Target, an Hsp20/alpha crystallin family protein from unclassified Haladaptatus: MNKSRSDTDLHVARYEYESGWVVAVDLLELAIDTEYVTVDYLEEEAVIGIDTPTLKTEIDLTLPEQEAEHRFNNGVLVIKNVT

Starting antibody Fv, heavy-chain and light-chain variable domains: VH: DVQLQESGPSLVKPSQTLSLTCSVTGDSITDDKWSWIRKFPGNRLEYMGYVTYKDRTKYNPSLKSRISITRDTSKNQYYLDLNSVTTEDTATYYCANDWDYYWGQGTLVTVSA VL: DIVLTQSPATLSVTPGNSVSLSCRASQSIDHLLHWYQQKSHESPRLLIKFVKALESGIPSRFSGSGSGTDFTLSINSVETEDFGMYFCQQIYNGLTTFGGGTKLEIK

Predicted structure:
Amino acid sequence: MNKSRSDTDLHVARYEYESGWVVAVDLLELAIDTEYVTVDYLEEEAVIGIDTPTLKTEIDLTLPEQEAEHRFNNGVLVIKNVT
Amino acid sequence: DVQLQESGPSLVKPSQTLSLTCSVTGDSITDDKWSWIRKFPGNRLEYMGYVTYKDRTKYNPSLKSRISITRDTSKNQYYLDLNSVTTEDTATYYCANDWDYYWGQGTLVTVSA
Amino acid sequence: DIVLTQSPATLSVTPGNSVSLSCRASQSIDHLLHWYQQKSHESPRLLIKFVKALESGIPSRFSGSGSGTDFTLSINSVETEDFGMYFCQQIYNGLTTFGGGTKLEIK
Repeated sequence: MNKSRSDTDLHVARYEYESGWVVAVDLLELAIDTEYVTVDYLEEEAVIGIDTPTLKTEIDLTLPEQEAEHRFNNGVLVIKNVT
Repeated sequence: DVQLQESGPSLVKPSQTLSLTCSVTGDSITDDKWSWIRKFPGNRLEYMGYVTYKDRTKYNPSLKSRISITRDTSKNQYYLDLNSVTTEDTATYYCANDWDYYWGQGTLVTVSA
Repeated sequence: DIVLTQSPATLSVTPGNSVSLSCRASQSIDHLLHWYQQKSHESPRLLIKFVKALESGIPSRFSGSGSGTDFTLSINSVETEDFGMYFCQQIYNGLTTFGGGTKLEIK
């Protein structure tokens, strides 16, 4: 059982546009089922909770701004600015 | 196994500050989200907020001007302060952790003149 | 704010019969919903995570289903220890909220 933050290697891509931004997190390489993933926003960070049968951890990602929304697309977590 | 126990006064007068302590045994409070939740008469649950890693907090907007949640990792305790209480703050107050979904037994706090 | 509406408010059942409890969300919350049980004078107890993942130690007569906005907790062959309050909780985005609860009582 791991109740502390663990160092999980995530592939994160960051894109900035004139009209907004995107942060994409690839969960496929770690075989993480997105049904066990939560995203919470705390100040200018996304707090990604992973609570699978084999892994329970939390990862912080810095975002360009406080307001954000997200969706999952084929095992990729896509976080973007609110429009 | 983690155990949480609320402590503090059971009676508070209006306009005073309600202060509660959650004592945690069986694990360190350093890395989890440590929350306060209350149950009103009539069985409605309200999530009040939490304190977490690096002393970051998040509070229910309806309470934001009145609530403070803090922790003392050396005592393995965390605290609720709710300012300017009214009779509408009468409730059973629970402490809880996010990772294990353990709840304390709850403590009834009555706000009455 | 995401509002969770539970129905019915009270459900009377004879032990041995099966029941279903409803939780409806004011917007889609995908599969990000938990179910709790609270018996008189006890703290809430987590039953099911993420709609259908049964917690360790919870009897298999409990099950959950649904997605998006409509969720159901089912109890197959209710036992006397199952009477009490049931709450749904959303964990989708921002601060979590709870439903108003369903009281399960003996008929």

Numbering runs sequentially along each chain. The site is mostly strands, spanning target T34 to D60, H70 and F72, plus the N-terminal residues. Charged side chains there, including K3, D40, E45, D51 and D60, form salt bridges with the starting antibody. All structures and binding effects here are computed, not measured.

Is binding increased, decreased or unchanged by light-chain H31N?

Prediction: Greatly decreased. The histidine only grazes target E35, yet with asparagine no reliable bound arrangement emerges. So slight a contact does not explain the loss.

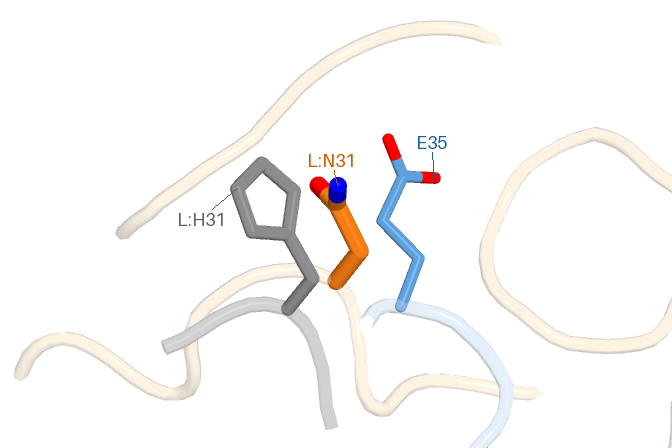
Light-chain H31N beside target E35, with the old side chain gray, the new one orange and the target blue. Dashes in these pictures mark polar contacts in a single prediction; only those that persist from model to model count as bonds in the text.

Would a heavy-chain D100Y variant outbind the starting design?

Prediction: Most likely, yes, and it becomes the incumbent. The aspartate's salt bridge to target K3 goes, and tyrosine finds no lasting contact. However, heavy-chain D32 now lies against K3, while heavy-chain R56 meets target E43 and escapes the like charge of target R5. The benefit may be indirect.

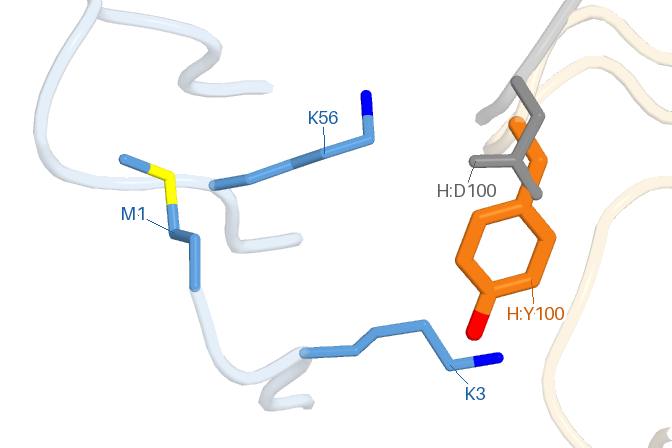
Heavy-chain D100Y with target M1, K3 and K56.

Does heavy-chain W99Q make this a weaker binder?

Prediction: Yes, weaker. This CDR-H3 tryptophan rests on target K3, K56, T57 and E58, with a backbone hydrogen bond to K56. Glutamine touches only K56, and new polar contacts elsewhere apparently cannot replace the broad ring.

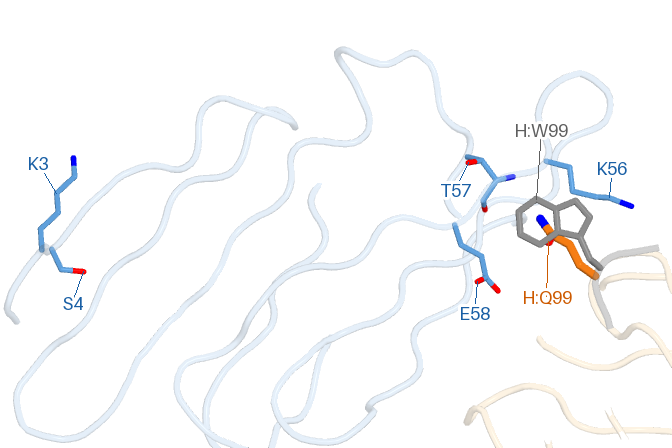
Heavy-chain W99Q with target K3, S4, K56, T57 and E58.

Which way does affinity move with light-chain L32K?

Prediction: Sharply upward, giving a new incumbent. Leucine in CDR-L1 merely brushes target E35, V37 and T38. Lysine hydrogen-bonds to the target backbone at T34 and V37 and packs against V37 and F72, probably because it combines a long hydrocarbon stem with a donor tip. Light-chain Y92 also engages target H70, and heavy-chain D31 forms a salt bridge with target R5.

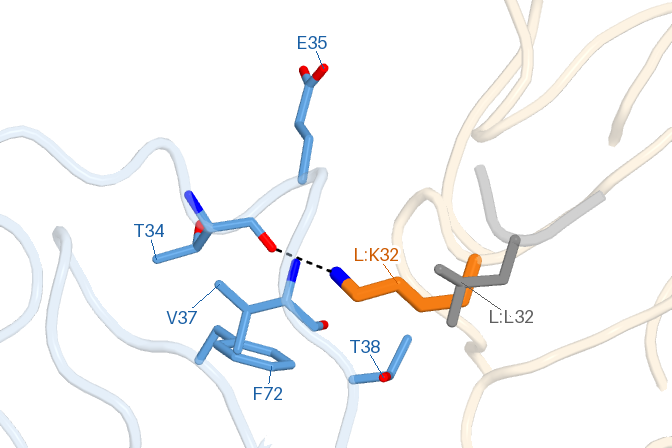
Light-chain L32K with target T34, E35, V37, T38 and F72.

Does light-chain A53D reduce affinity?

Prediction: No, it seems steady, so the incumbent stays. Alanine has no persistent contact, whereas aspartate touches and hydrogen-bonds to target Y36. That bond may only repay the cost of shedding water.

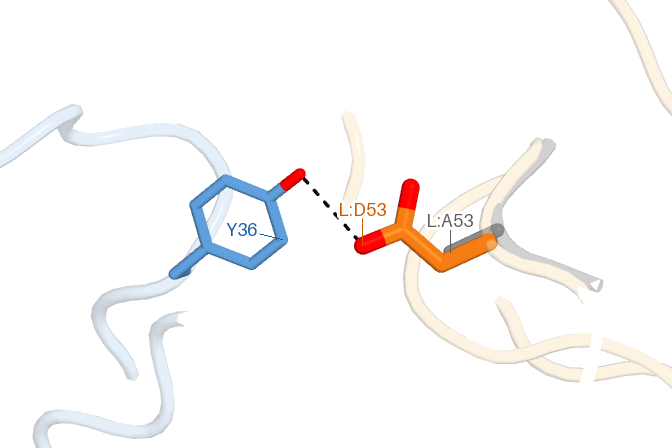
Light-chain A53D with target Y36.

Does heavy-chain T52Y make the antibody stick better?

Prediction: No, binding stays roughly where it is. Threonine skims target L42; tyrosine packs against target L42, V47 and E58 and hydrogen-bonds to R5 and E58. Heavy-chain D31 loses its salt bridge to R5, perhaps offsetting the gain.

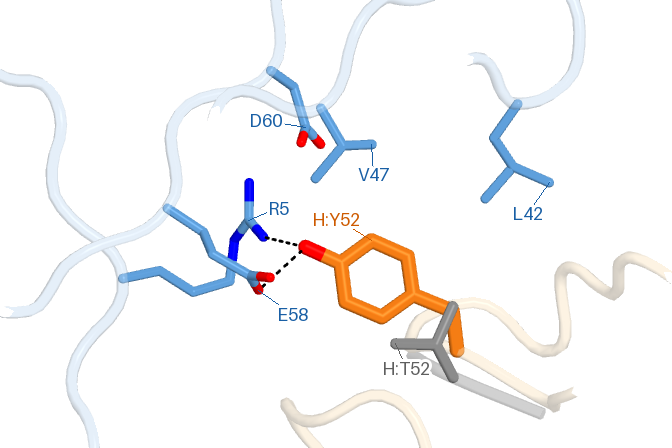
Heavy-chain T52Y with target R5, L42, V47, E58 and D60.

How would you classify the effect of light-chain G94D on binding?

Prediction: Decreased. This CDR-L3 glycine lies lightly against target V39 and D40. Aspartate presses on D40 and Y41, placing acid beside acid, and heavy-chain K58 loses its salt bridge to D40. Crowding, perhaps with repulsion, could be responsible.

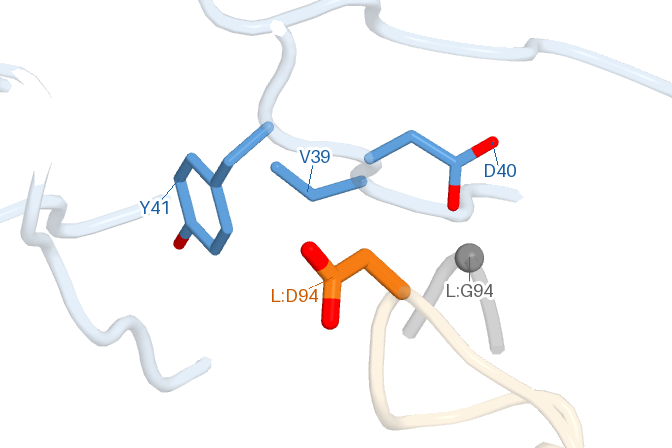
Light-chain G94D with target V39, D40 and Y41.

If built, would heavy-chain R56S beat the incumbent?

Prediction: Probably not; it would fall short. This CDR-H2 arginine packs against target L42 and E43 and forms salt bridges with E45 and D60. Serine keeps L42 and hydrogen-bonds to E43. Heavy-chain K54 takes over both bridges, but seems an inadequate substitute.

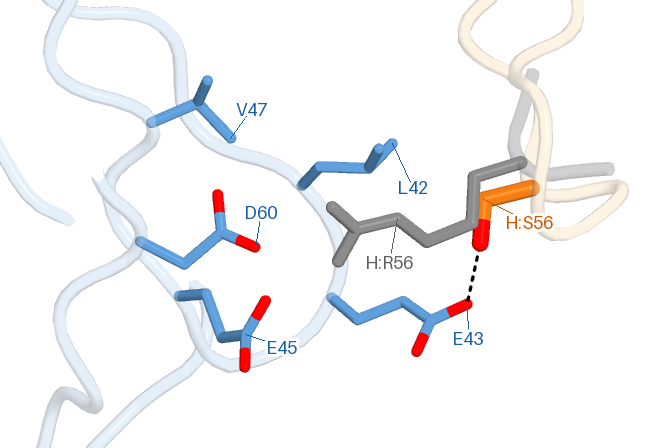
Heavy-chain R56S with target L42, E43, E45, V47 and D60.

Might heavy-chain T57A weaken binding?

Prediction: Not weaker, just equivalent, and the incumbent holds. Both residues make only glancing contact with target L42, so there appears to be little to lose.

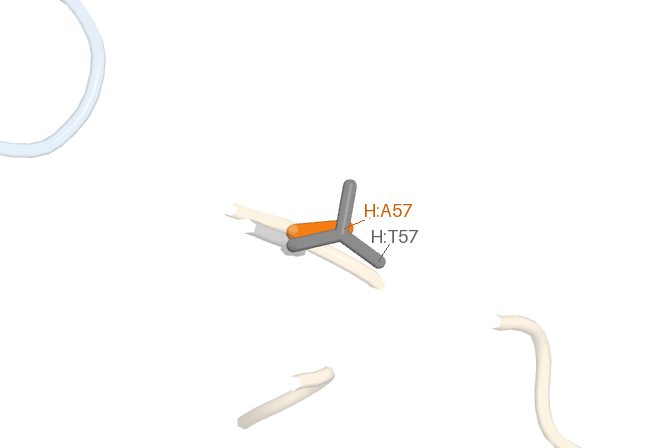
Heavy-chain T57A, with no target residue near enough to draw.

In which direction does heavy-chain Y53A take affinity?

Prediction: Nowhere much, and the substitution is not kept. Tyrosine lies on target R5 and hydrogen-bonds to R5 and D60; alanine does neither, and the bridge from heavy-chain D31 to R5 also goes. These contacts appear dispensable.

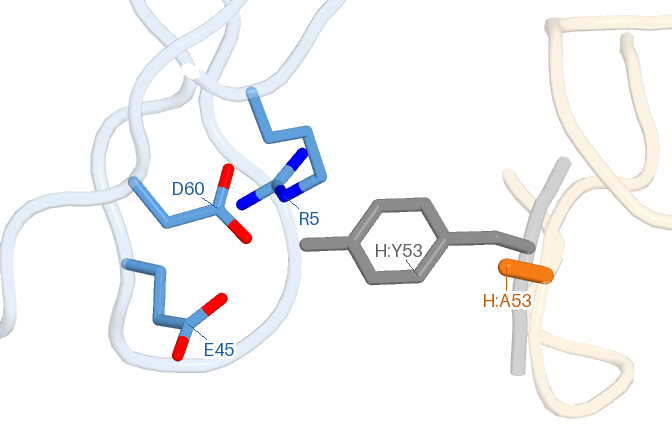
Heavy-chain Y53A with target R5, E45 and D60.

Is affinity reduced by heavy-chain Y100S?

Prediction: No, it seems to hold, and tyrosine stays. In the incumbent, tyrosine now hydrogen-bonds to the backbone of target K3 and touches target K56. Serine loses both, while heavy-chain Y101 bonds to target D51. The earlier gain may therefore owe more to removing aspartate than to adding a ring.

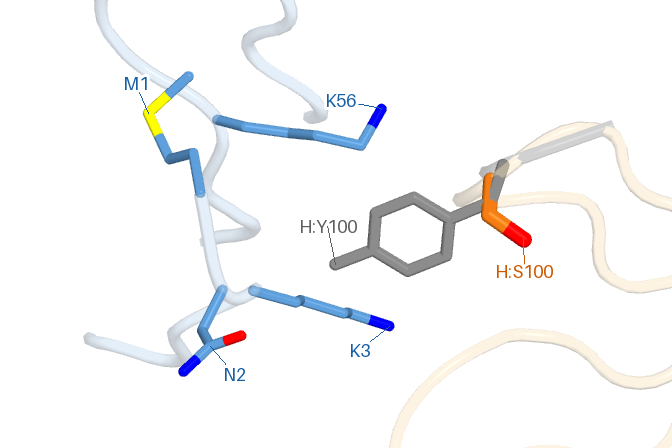
Heavy-chain Y100S with target M1, N2, K3 and K56.

In your view, does light-chain Y92D improve binding?

Prediction: No, it makes binding worse. This CDR-L3 tyrosine packs against target H70 and hydrogen-bonds to its backbone. Aspartate scarcely reaches target V39 and H70, and light-chain K32 loses target F72, suggesting that the two positions support each other.

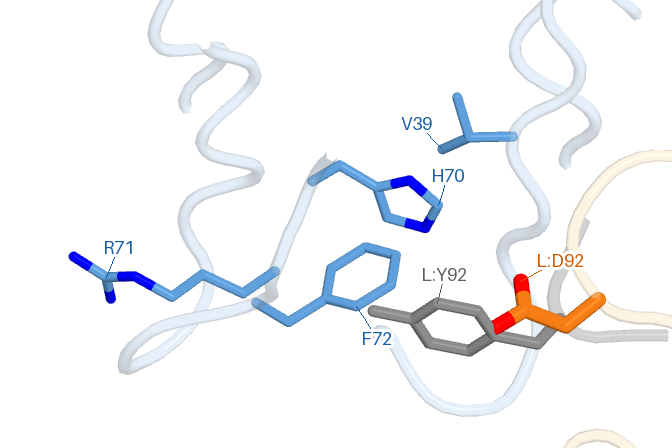
Light-chain Y92D with target V39, H70, R71 and F72.

Does light-chain H31K leave binding increased, decreased or unchanged?

Prediction: Essentially unchanged, so histidine remains. Both residues rest against target E35, and lysine adds a salt bridge to it. Such a pair on a loop may be worth little in water, and the heavy chain also loses contacts with target D60 and E43.

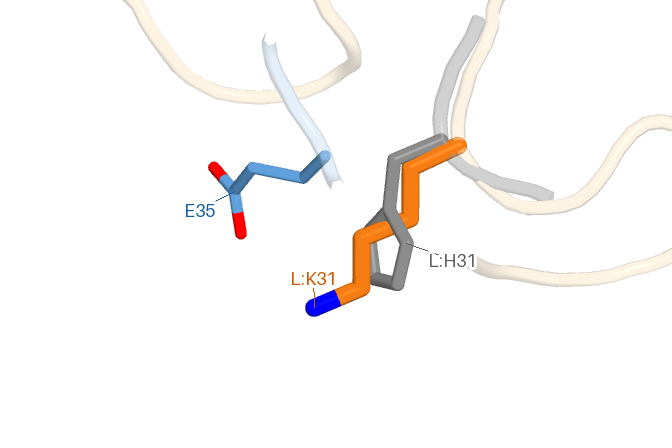
Light-chain H31K with target E35.

Suppose we build heavy-chain R56L: does it beat the incumbent?

Prediction: Probably not; it would trail. Leucine preserves the packing on target L42 and E43 but surrenders the bridges to E45 and D60, again to heavy-chain K54. Together with serine, this points to the positive charge at position 56 as important.

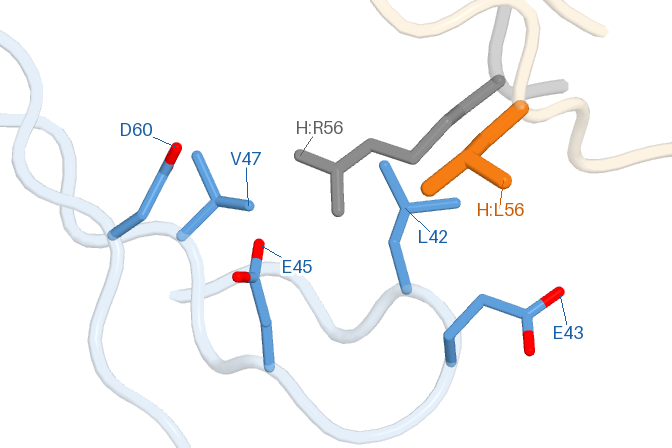
Heavy-chain R56L with target L42, E43, E45, V47 and D60.

Can you tell whether light-chain G94V gives a weaker binder?

Prediction: Yes, a weaker one. Valine, like glycine, hardly meets the target, grazing D40 and Y41. Yet light-chain K32 loses target F72, and light-chain Y92 loses its bond to target H70. Since a neutral side chain also hurts, the loop may need glycine's small size or backbone freedom.

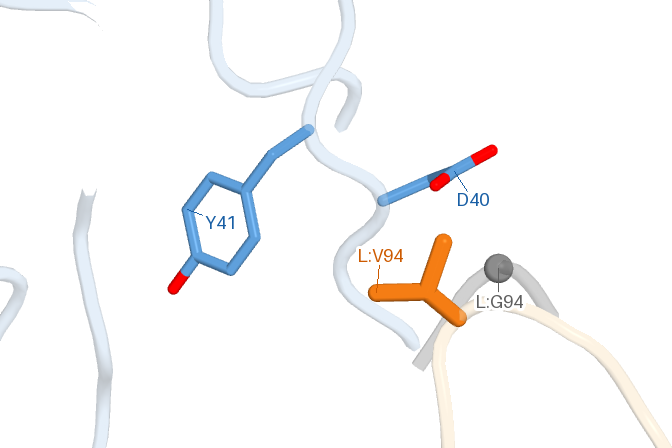
Light-chain G94V with target D40 and Y41.

Where does affinity go with heavy-chain W99A?

Prediction: Downward. Alanine retains the backbone hydrogen bond to target K56 but gives up packing on target K3, G49, K56, T57 and E58. As with glutamine, the missing ring surface is the likely cause.

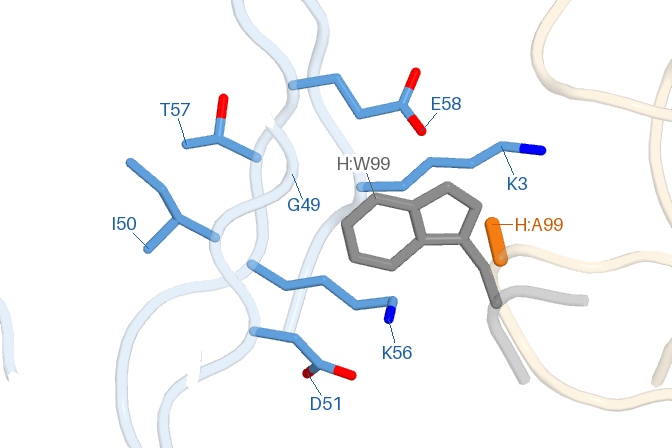
Heavy-chain W99A with target K3, G49, I50, D51, K56, T57 and E58.

Does light-chain Y92S lower affinity?

Prediction: Yes, it seems to decrease. Serine gives up tyrosine's hold on target H70 and only brushes V39, while light-chain K32 again loses target F72. Aspartate's charge thus cannot be the whole story; lost bulk fits both results.

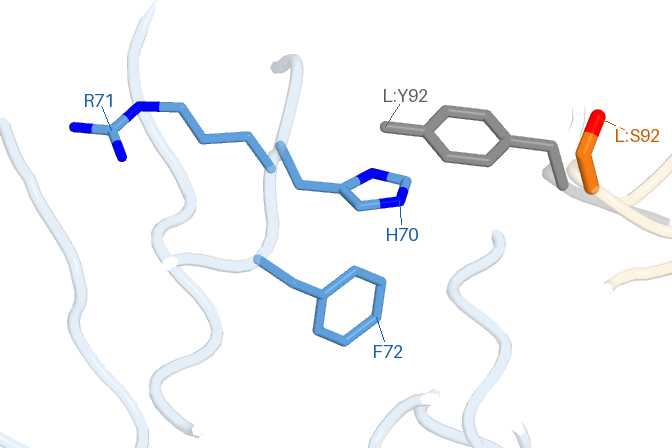
Light-chain Y92S with target H70, R71 and F72.

Would you say light-chain Y92W helps the antibody stick?

Prediction: Yes, it improves binding and is kept. Tryptophan forgoes the hydrogen bond to target H70 but spans both H70 and F72, and light-chain N93 settles against target Y41. Aromatic coverage appears to count for more than that bond.

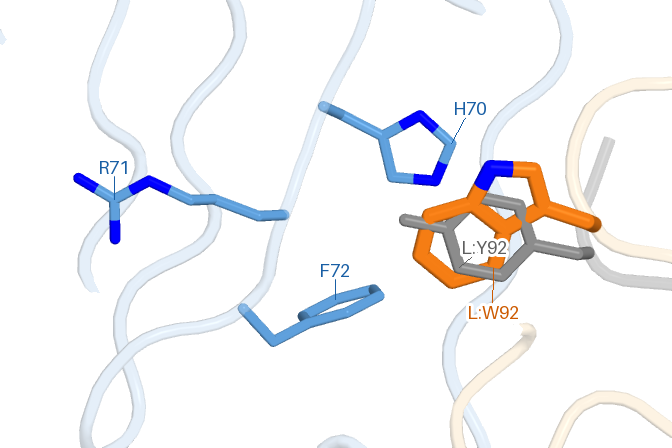
Light-chain Y92W with target H70, R71 and F72.

The best design carries heavy-chain D100Y with light-chain L32K and Y92W. Its interface is modelled confidently, and it is predicted to bind far better than the starting antibody.

Its sequences are: VH: DVQLQESGPSLVKPSQTLSLTCSVTGDSITDDKWSWIRKFPGNRLEYMGYVTYKDRTKYNPSLKSRISITRDTSKNQYYLDLNSVTTEDTATYYCANDWYYYWGQGTLVTVSA VL: DIVLTQSPATLSVTPGNSVSLSCRASQSIDHKLHWYQQKSHESPRLLIKFVKALESGIPSRFSGSGSGTDFTLSINSVETEDFGMYFCQQIWNGLTTFGGGTKLEIK

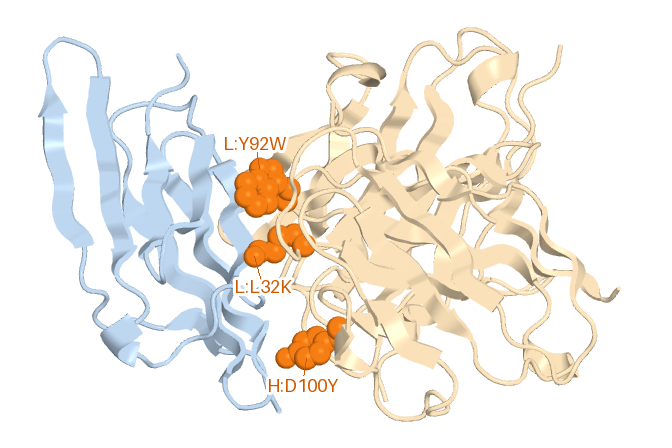
The final complex, with the target pale blue, the binder pale orange and the substituted side chains as orange spheres.

What, then, does this target want? The predictions favor two large aromatic anchors: heavy-chain W99 across target K3, G49 to D51 and K56 to E58, and light-chain W92 over target H70 and F72. They also favor two long, positive side chains: light-chain K32 reaching the target backbone at T34 and V37, and heavy-chain R56 pairing with target E45 and D60. Heavy-chain K33 and K58 bridge to target D40, though neither is tested by substitution.

The predictions argue against shrinking the anchors, neutralizing heavy-chain 56 or replacing light-chain G94. Heavy-chain 100 does better with tyrosine or serine than aspartate, and light-chain 31 accepts histidine or lysine, whereas asparagine fares badly. Extra polar contacts from heavy-chain 52 or light-chain 53 bring no predicted gain, and heavy-chain 53 and 57 tolerate alanine.